Fitting a nanobody to an acidic face of ParB

How does a binder cover greasy side chains when they lie among negative charges? This largely helical site on the bacterial chromosome partitioning protein ParB mixes hydrophobic residues, which favor burial, with glutamates, which resist losing their water unless offered polar partners.

Target: MISKIGRFLDPIIVVRAQKPLEETVTYWTPNGHHRLSAMKTLGAKSITAIVVPEPSVAYQILALNTEKAHNLREKSLEVIRMYREFAHIGELGEDACVLEFEEPAFITLGLCYEARPRFSGGAYHPVLKRLDNFLTCSCREALKTRQERAKRLLELDDLIVEKVEALKARGLTSPYLKSFVVARVNPIRFRPKDAPPLSFDDAIDRMKTAAEKFTPDKIRTEDLAKSGGTPDEVE

Starting nanobody: QWQLVESGGGLVQAGGSLRLSCTASGFMVNRAFSGWYRQTAGNEREWVAFILISGVTKYADSVKGRFTISRDNAKNTVYLQMNSLKPEDTAVYYCAAIRRFQPGLSWGQGTPVTVSS

Predicted structure:
């Protein structure tokens, strides 16, 4: 309800009615009824509208207007909820649903977000884009592999968070602190170009080993100044 | 703010054909998983057919070869062409969608189909 503004800032979408012989041109609106009602309640005698030529254009505009900006958490949770429906419905190959899932990383991260409400996955997303893949078996079968991948990522996260907290205890602060630690343990960043591709499991194992060896006491403030990446989710 | 409206149901003799329509508002059918379910009295809804965003289609074994799901992006509509209808196809048919930015299944009101012998 737009009750406190006193006027609308955005026009409603209308489509010309299909009655060409009437003296008065009639319009209808696919979803502007609430705005129209609100303006009538506020005493407005007119409303600004965008006239579109066909219902299909109106539906396209409405779809765009209901689209929301999603952070990584929201995208990942929506993907895993859809994934579970596909696993329930039938024998859908995970790799047949690329457009629905967008990235394999959203499936794995979605499971992490479900399991750990305070999980902050932004630091891992660039790594997973290089490592994670769509599987060739059904979503029902693949869910087992996805659950294992999420579990292994959460085990890594325990180590990473421990190191991040140690850095914070030394007074080192940065919105990119977790991404800094992940970048230091990332096995892909400096691989020779002709090295064999790392499997998900091998990469996570290497990251765990590197995280165990990561020495917070040796990190300087100037090392953080060189870092980049995705800021962690605000708590 | 979203809606699915089914039409095209009715009474038809065995061996006949019907085309069901489902018009969406508030989202685009070419950006959503869409499908058809059916329900007979006293039973749970059962899956019939679906179409992925990519256009890949799947059918329940009981309707494979007789039913065809399709969509018309210009009309924002999903169709179920039902051929060679049998009395066991008698049910209320529901349009359903899974949208990328909304959790769970979105349902239409249902359209009854009766296939007489």
């Amino acid at each position: 309800m737009i009750s406190k503004i006193g006027r609308f800032l955005d026009p409603i979408i209308v489509v010309r009615a299909q009655k060409p012989l009437e003296e008065t041109v009639t319009y209808w609106t696919p979803n502007g009824h609430h705005r129209l009602s609100a303006m009538k309640t506020l005493g407005a005698k007119s409303i600004t509208a965008i006239v579109v030529p066909e219902p299909s254009v109106a539906y396209q505009i409405l779809a765009l207007n209901t689209e929301k900006a999603h952070n990584l958490r929201e995208k990942s949770l929506e993907v895993i909820r859809m994934y579970r429906e596909f696993a329930h419905i039938g024998e859908l190959g995970e790799d047949a649903c690329v457009l629905e899932f967008e990235e394999p990383a959203f499936i794995t991260l979605g499971l992490c977000y479900e399991a750990r409400p305070r999980f902050s996955g932004g630091a891992y997303h660039p790594v997973l884009k290089r490592l994670d893949n769509f599987l060739t078996c059904s979503c029902r079968e693949a869910l087992k592999t996805r659950q294992e991948r999420a579990k292994r990522l959460l085990e890594l996260d325990d180590l990473i968070v421990e190191k991040v907290e140690a850095l914070k205890a030394r007074g080192l602060t940065s919105p990119y602190l977790k991404s800094f630690v992940v970048a230091r343990v990332n096995p892909i960043r400096f691989r020779p170009k002709d090295a064999p591709p790392l499997s998900f499991d091998d990469a996570i194992d290497r990251m765990k080993t590197a995280a165990e060896k990561f020495t917070p006491d040796k990190i300087r403030t100037e090392d953080l100044a060189k870092s980049g990446g995705t800021p962690d989710e605000v708590e | 703010q979203w809606q699915l409206v089914e039409s095209g149901g009715g009474l038809v003799q065995a061996g006949g054909s019907l085309r069901l329509s489902c018009t969406a508002s508030g989202f685009m059918v070419n950006r959503a998983f869409s499908g058809w379910y059916r329900q007979t009295a006293g039973n749970e809804r059962e899956w019939v057919a679906f179409i992925l965003i990519s256009g890949v289609t799947k059918y329940a074994d009981s309707v494979k070869g007789r039913f065809t799901i399709s969509r018309d992006n210009a009309k924002n509509t999903v169709y179920l062409q039902m051929n060679s209808l049998k009395p066991e196809d008698t049910a209320v048919y529901y349009c359903a969608a899974i949208r990328r930015f909304q959790p769970g299944l979105s349902w239409g009101q249902g359209t009854p189909v009766t296939v007489s012998s």

Numbering runs sequentially along each chain, without an antibody scheme, and all mutations are in the binder. Every structure and binding outcome here is computed rather than measured.

Hypothetically, would M28L+F33L+F101G make the starting nanobody bind worse or better?

Prediction: Worse. At the start, binder M28 rests against target Q60 and A63, F33 against target F86 and I89, and F101 against target E67 and H70. Shrinking two aromatic side chains may sacrifice packing, but the variant has no reliable pose to confirm it.

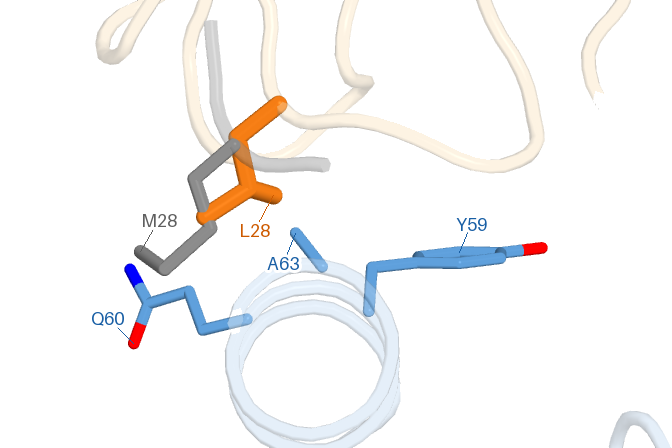
M28L near target Y59, Q60 and A63, with the old side chain gray, the new one orange and target residues blue. Here and below, any dashes link polar atoms that lie close in one sampled model; the text goes by what most predictions agree on, which may be fewer bonds.

Does M28R+F33W cost us any binding?

Prediction: Yes, binding is lost. In CDR1, a charge replaces the methionine beside target Q60 and A63, and a larger ring replaces the phenylalanine against F86 and I89. The new arrangement is uncertain, and either mutation could be responsible.

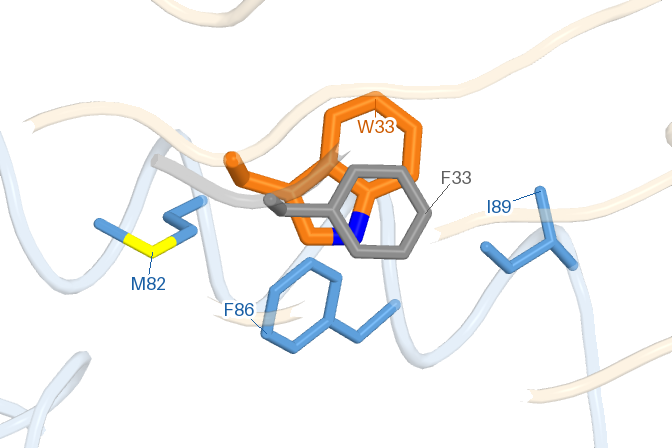
F33W near target M82, F86 and I89.

Up, down, or flat: where does binding go after I53N+P103R?

Prediction: Far down. I53 in CDR2 lies against target L99 and E100, with a backbone hydrogen bond to E100, while P103 in CDR3 grazes target R81. The variant cannot be placed confidently; perhaps asparagine is too polar there, or one arginine repels the other.

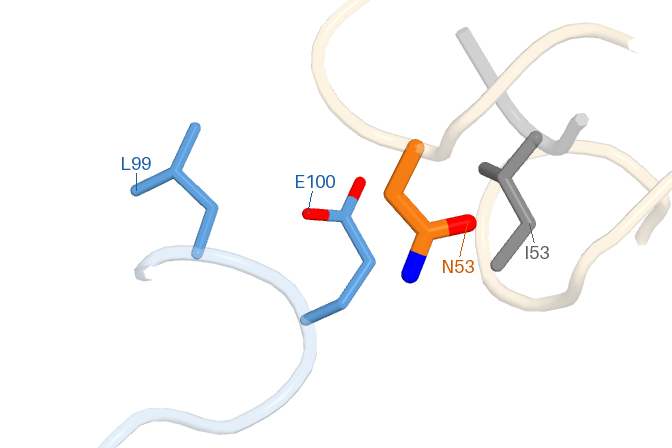
I53N near target L99 and E100.

Would R31Y+F50Y+R100G make this a worse binder or a better one?

Prediction: Far worse. Binder R31 and R100 form salt bridges with target E67 and E102, and F50 covers target I89 and L92. Removing both charges and adding a hydroxyl beside that greasy pair could each hurt, though no dependable pose emerges.

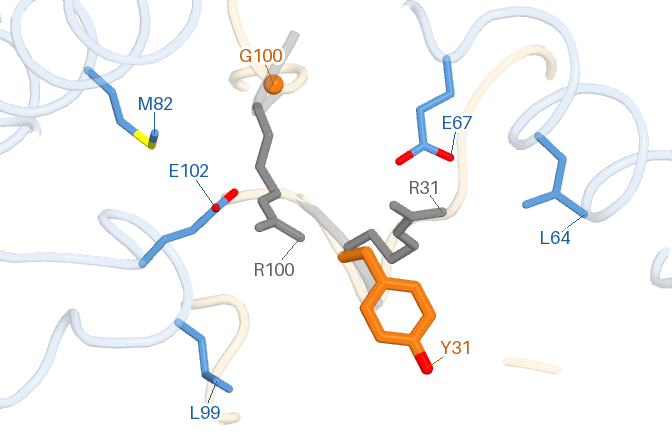
R100G and R31Y, laid onto the earlier pose, near target E67, M82 and E102.

Do we give up any binding with M28W+L52P+S54T?

Prediction: Yes, binding falls. Binder L52 sits against target F86, C97 and E100, with S54 skimming the surface nearby. Proline may distort CDR2, or tryptophan may fit poorly by target Q60 and A63; the variant's placement is too uncertain to tell.

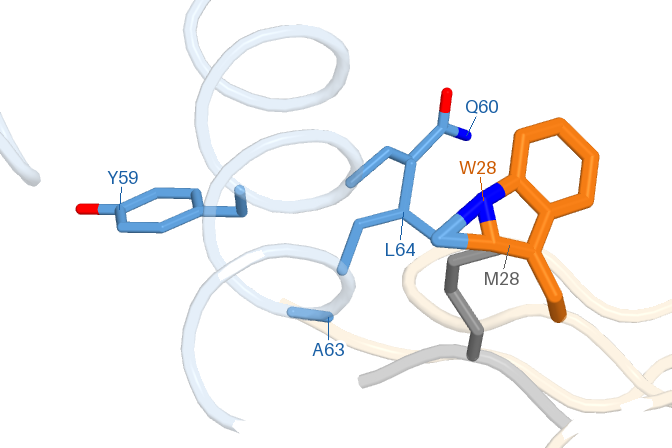
M28W near target Y59, Q60, A63 and L64.

Is binding up, down, or flat after R99Q+G104E?

Prediction: Up. Neither CDR3 position holds a steady contact beforehand, and afterward Q99 merely brushes target M82. The gains appear elsewhere: binder R100 adds a salt bridge to target E78 and packing against V79, and binder L52 reaches target L92. The benefit may be indirect, through the loop's shape. Both mutations carry forward into the new running best.

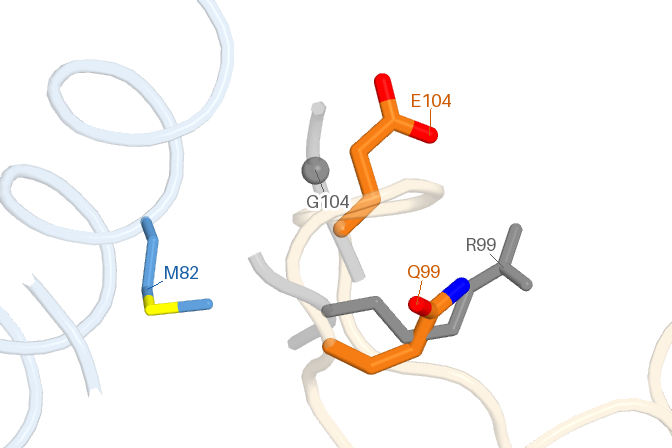
G104E and R99Q with target M82.

Would R100K leave the running best worse or better at binding?

Prediction: Worse. The arginine bridges target E78 and E102 while lying against V79 and M82. Lysine keeps only the E102 bridge, and binder L52 loses target L92. Since the charge is unchanged, arginine's reach and broad guanidinium group probably matter.

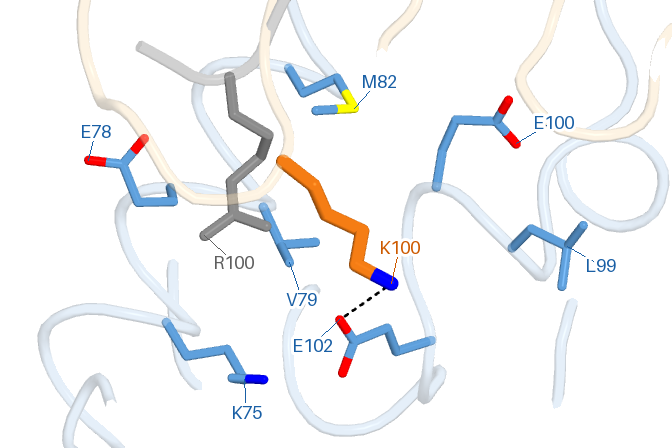
R100K among target E78, V79, M82 and E102.

Does S54R+R100Y+F101R cost us anything in binding?

Prediction: Yes, a great deal, and no trustworthy pose remains. Tyrosine cannot reproduce the salt bridges to target E78 and E102, a plausible cause. But binder F101 also surrenders its ring against target H70, and S54 grows much larger beside target L99 and E100.

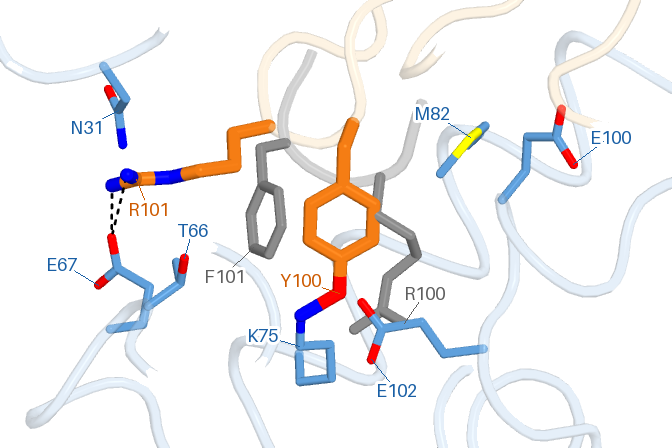
R100Y and F101R near target E67, K75, M82 and E102.

Up, down, or flat: what follows K58R+P103Y?

Prediction: Sharply down. In the running best, K58 hydrogen-bonds to the backbone of target E91, and P103 nestles against target R81 and M82. Replacing compact, rigid proline may disturb CDR3, but without a credible pose or separate mutations we cannot assign blame.

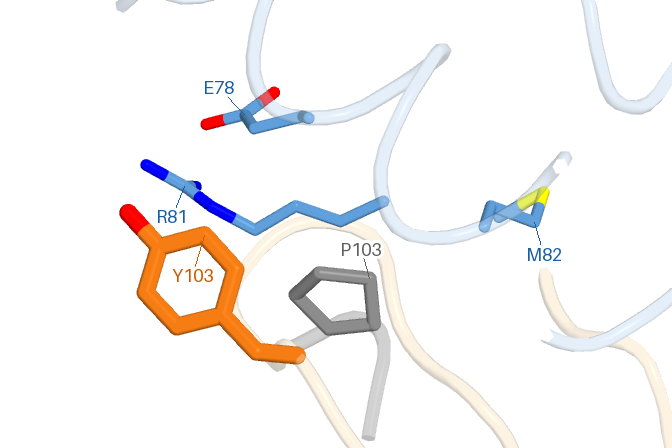
P103Y, laid onto the earlier pose, near target E78, R81 and M82.

Hypothetically, is binding worse or better with F33R+I98F?

Prediction: Far worse. Binder F33 and I98 both meet target F86, with F33 also covering I89 and I98 covering M82 and E85. This largely hydrophobic patch may reject a buried charge, a bulkier ring, or both. The new contacts remain unresolved.

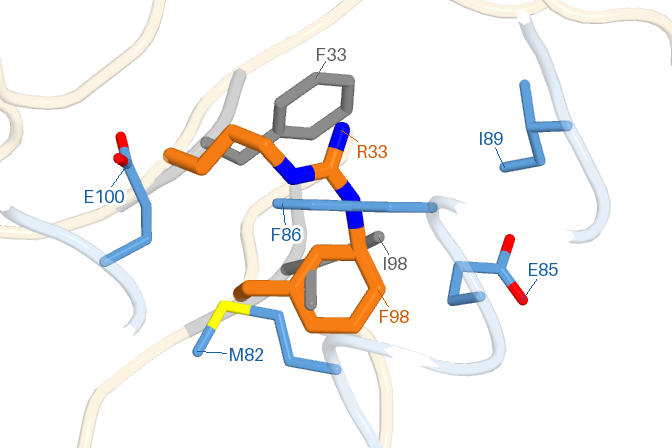
I98F and F33R near target M82, E85, F86 and I89.

Is there a binding cost to R100Y+F101W+L105G?

Prediction: Yes, a large one. The arginine bridging target E78 and E102 disappears again, the ring beside target H70 grows, and a leucine grazing target E85 is removed. The lost bridges are a recurring suspect, although this variant also lacks a reliable placement.

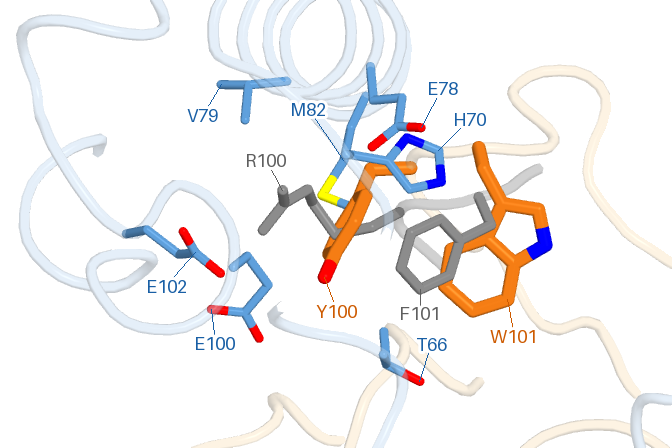
R100Y and F101W, laid onto the earlier pose, near target H70, E78 and E102.

Does binding go up, go down, or stay flat with M28L+F101S+L105F?

Prediction: Up. Binder L28 firms up a faint contact with target Q60 and A63, and F105 does likewise with target E85, while S101 only skims target H70 and E78. Binder F33 gains target L92, and R100 settles against target E102, though near the like charge of K75. A ring at binder position 101 thus seems dispensable in this combination. All three mutations join the running best.

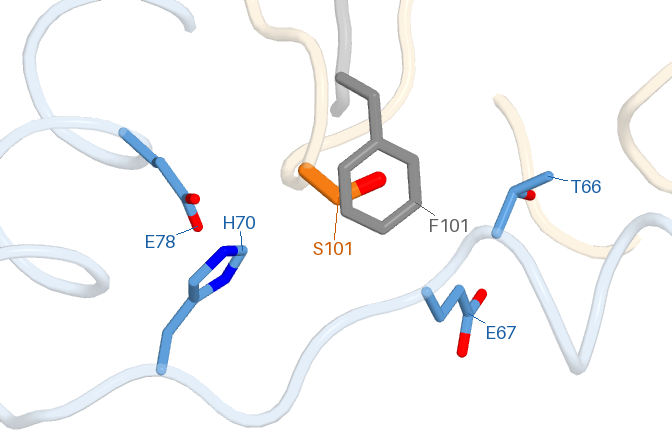
F101S near target E67, H70 and E78.

Would L28T+S101G+F105L make binding worse or better?

Prediction: Far worse. T28 lets go of target Q60 and A63, and G101 and L105 scarcely reach target E78 and E85. The pose shifts, separating binder F33, I98 and R100 from target L92, F86 and V79, respectively. Together, the smaller side chains seem to withdraw support from the central contacts.

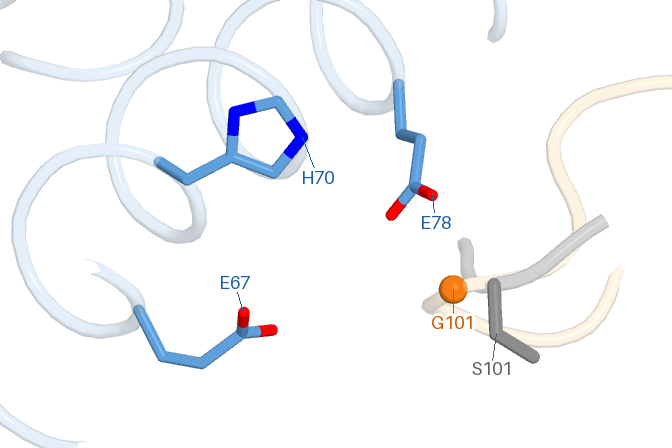
S101G near target E67, H70 and E78.

Does L52Y cost us any binding?

Prediction: No, it gains binding. Tyrosine keeps leucine's contacts with target A96 and E100 and adds C97, plausibly because its ring spans more surface. Binder K58 regains its hydrogen bond to the target E91 backbone and leans on that residue, while target I89 trades binder F33 for F105. This single mutation earns the credit and enters the running best.

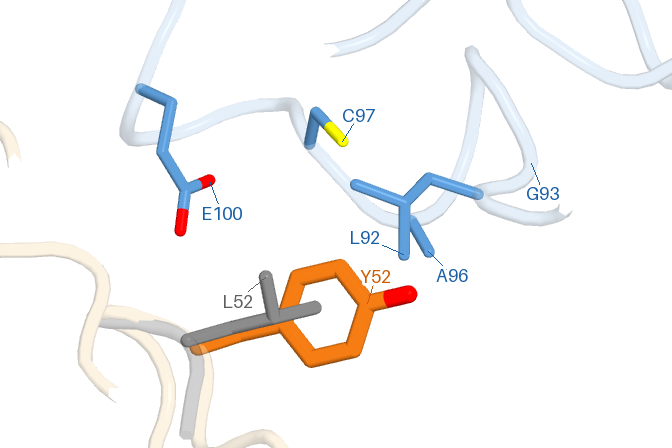
L52Y near target A96, C97 and E100.

Up, down, or flat: how does binding respond to Y52A+S54N?

Prediction: Down. Alanine hardly reaches target A96 and E100 and loses C97, while binder K58 releases target E91. Binder N54, W47 and R100 gain packing against target L99, I89 and M82, respectively, but apparently too little to replace the ring.

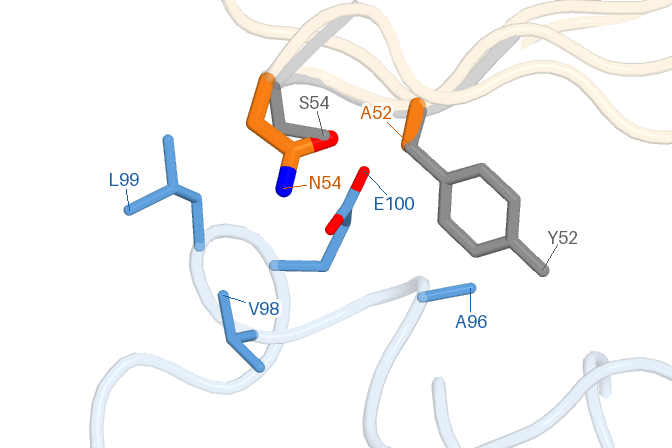
Y52A and S54N near target A96, L99 and E100, with the old binder laid onto the new pose.

The best design overall carries M28L+L52Y+R99Q+F101S+G104E+L105F. It has a confidently modelled interface and is predicted to bind far better than the start.

Final nanobody: QWQLVESGGGLVQAGGSLRLSCTASGFLVNRAFSGWYRQTAGNEREWVAFIYISGVTKYADSVKGRFTISRDNAKNTVYLQMNSLKPEDTAVYYCAAIQRSQPEFSWGQGTPVTVSS

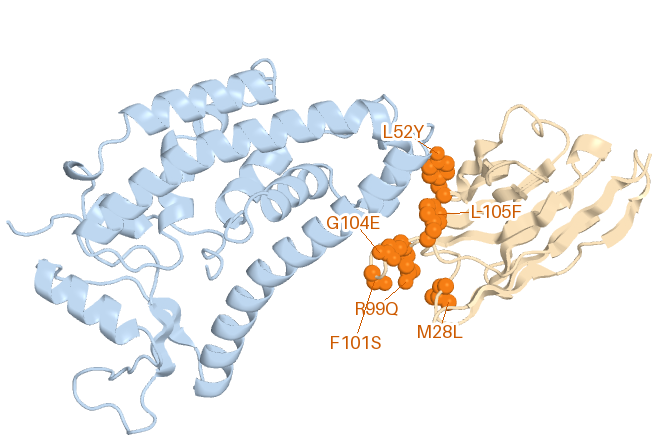
The final complex, with the target pale blue, the binder pale orange and side chains that differ from the start as orange spheres.

So what does this target want? The predictions favor hydrophobic cover from binder F33, F50, I98 and F105 across target M82, E85, F86, I89 and L92, with compact P103 against target R81 and M82. In CDR2, they favor tyrosine at 52 over target A96, C97 and E100, hydrophobic I53 beside target L99, and K58 donating a hydrogen bond to the target E91 backbone. At binder position 100, they favor arginine, bridging target E78 and E102.

Only the preferences for Y52 and R100 rest on single mutations; the others are inferred from contacts and combinations. With that caution, the predictions argue against replacing R100 even with lysine, putting polar or charged side chains at binder positions 33 and 53, enlarging 98 and 103, or trimming 52 and 105.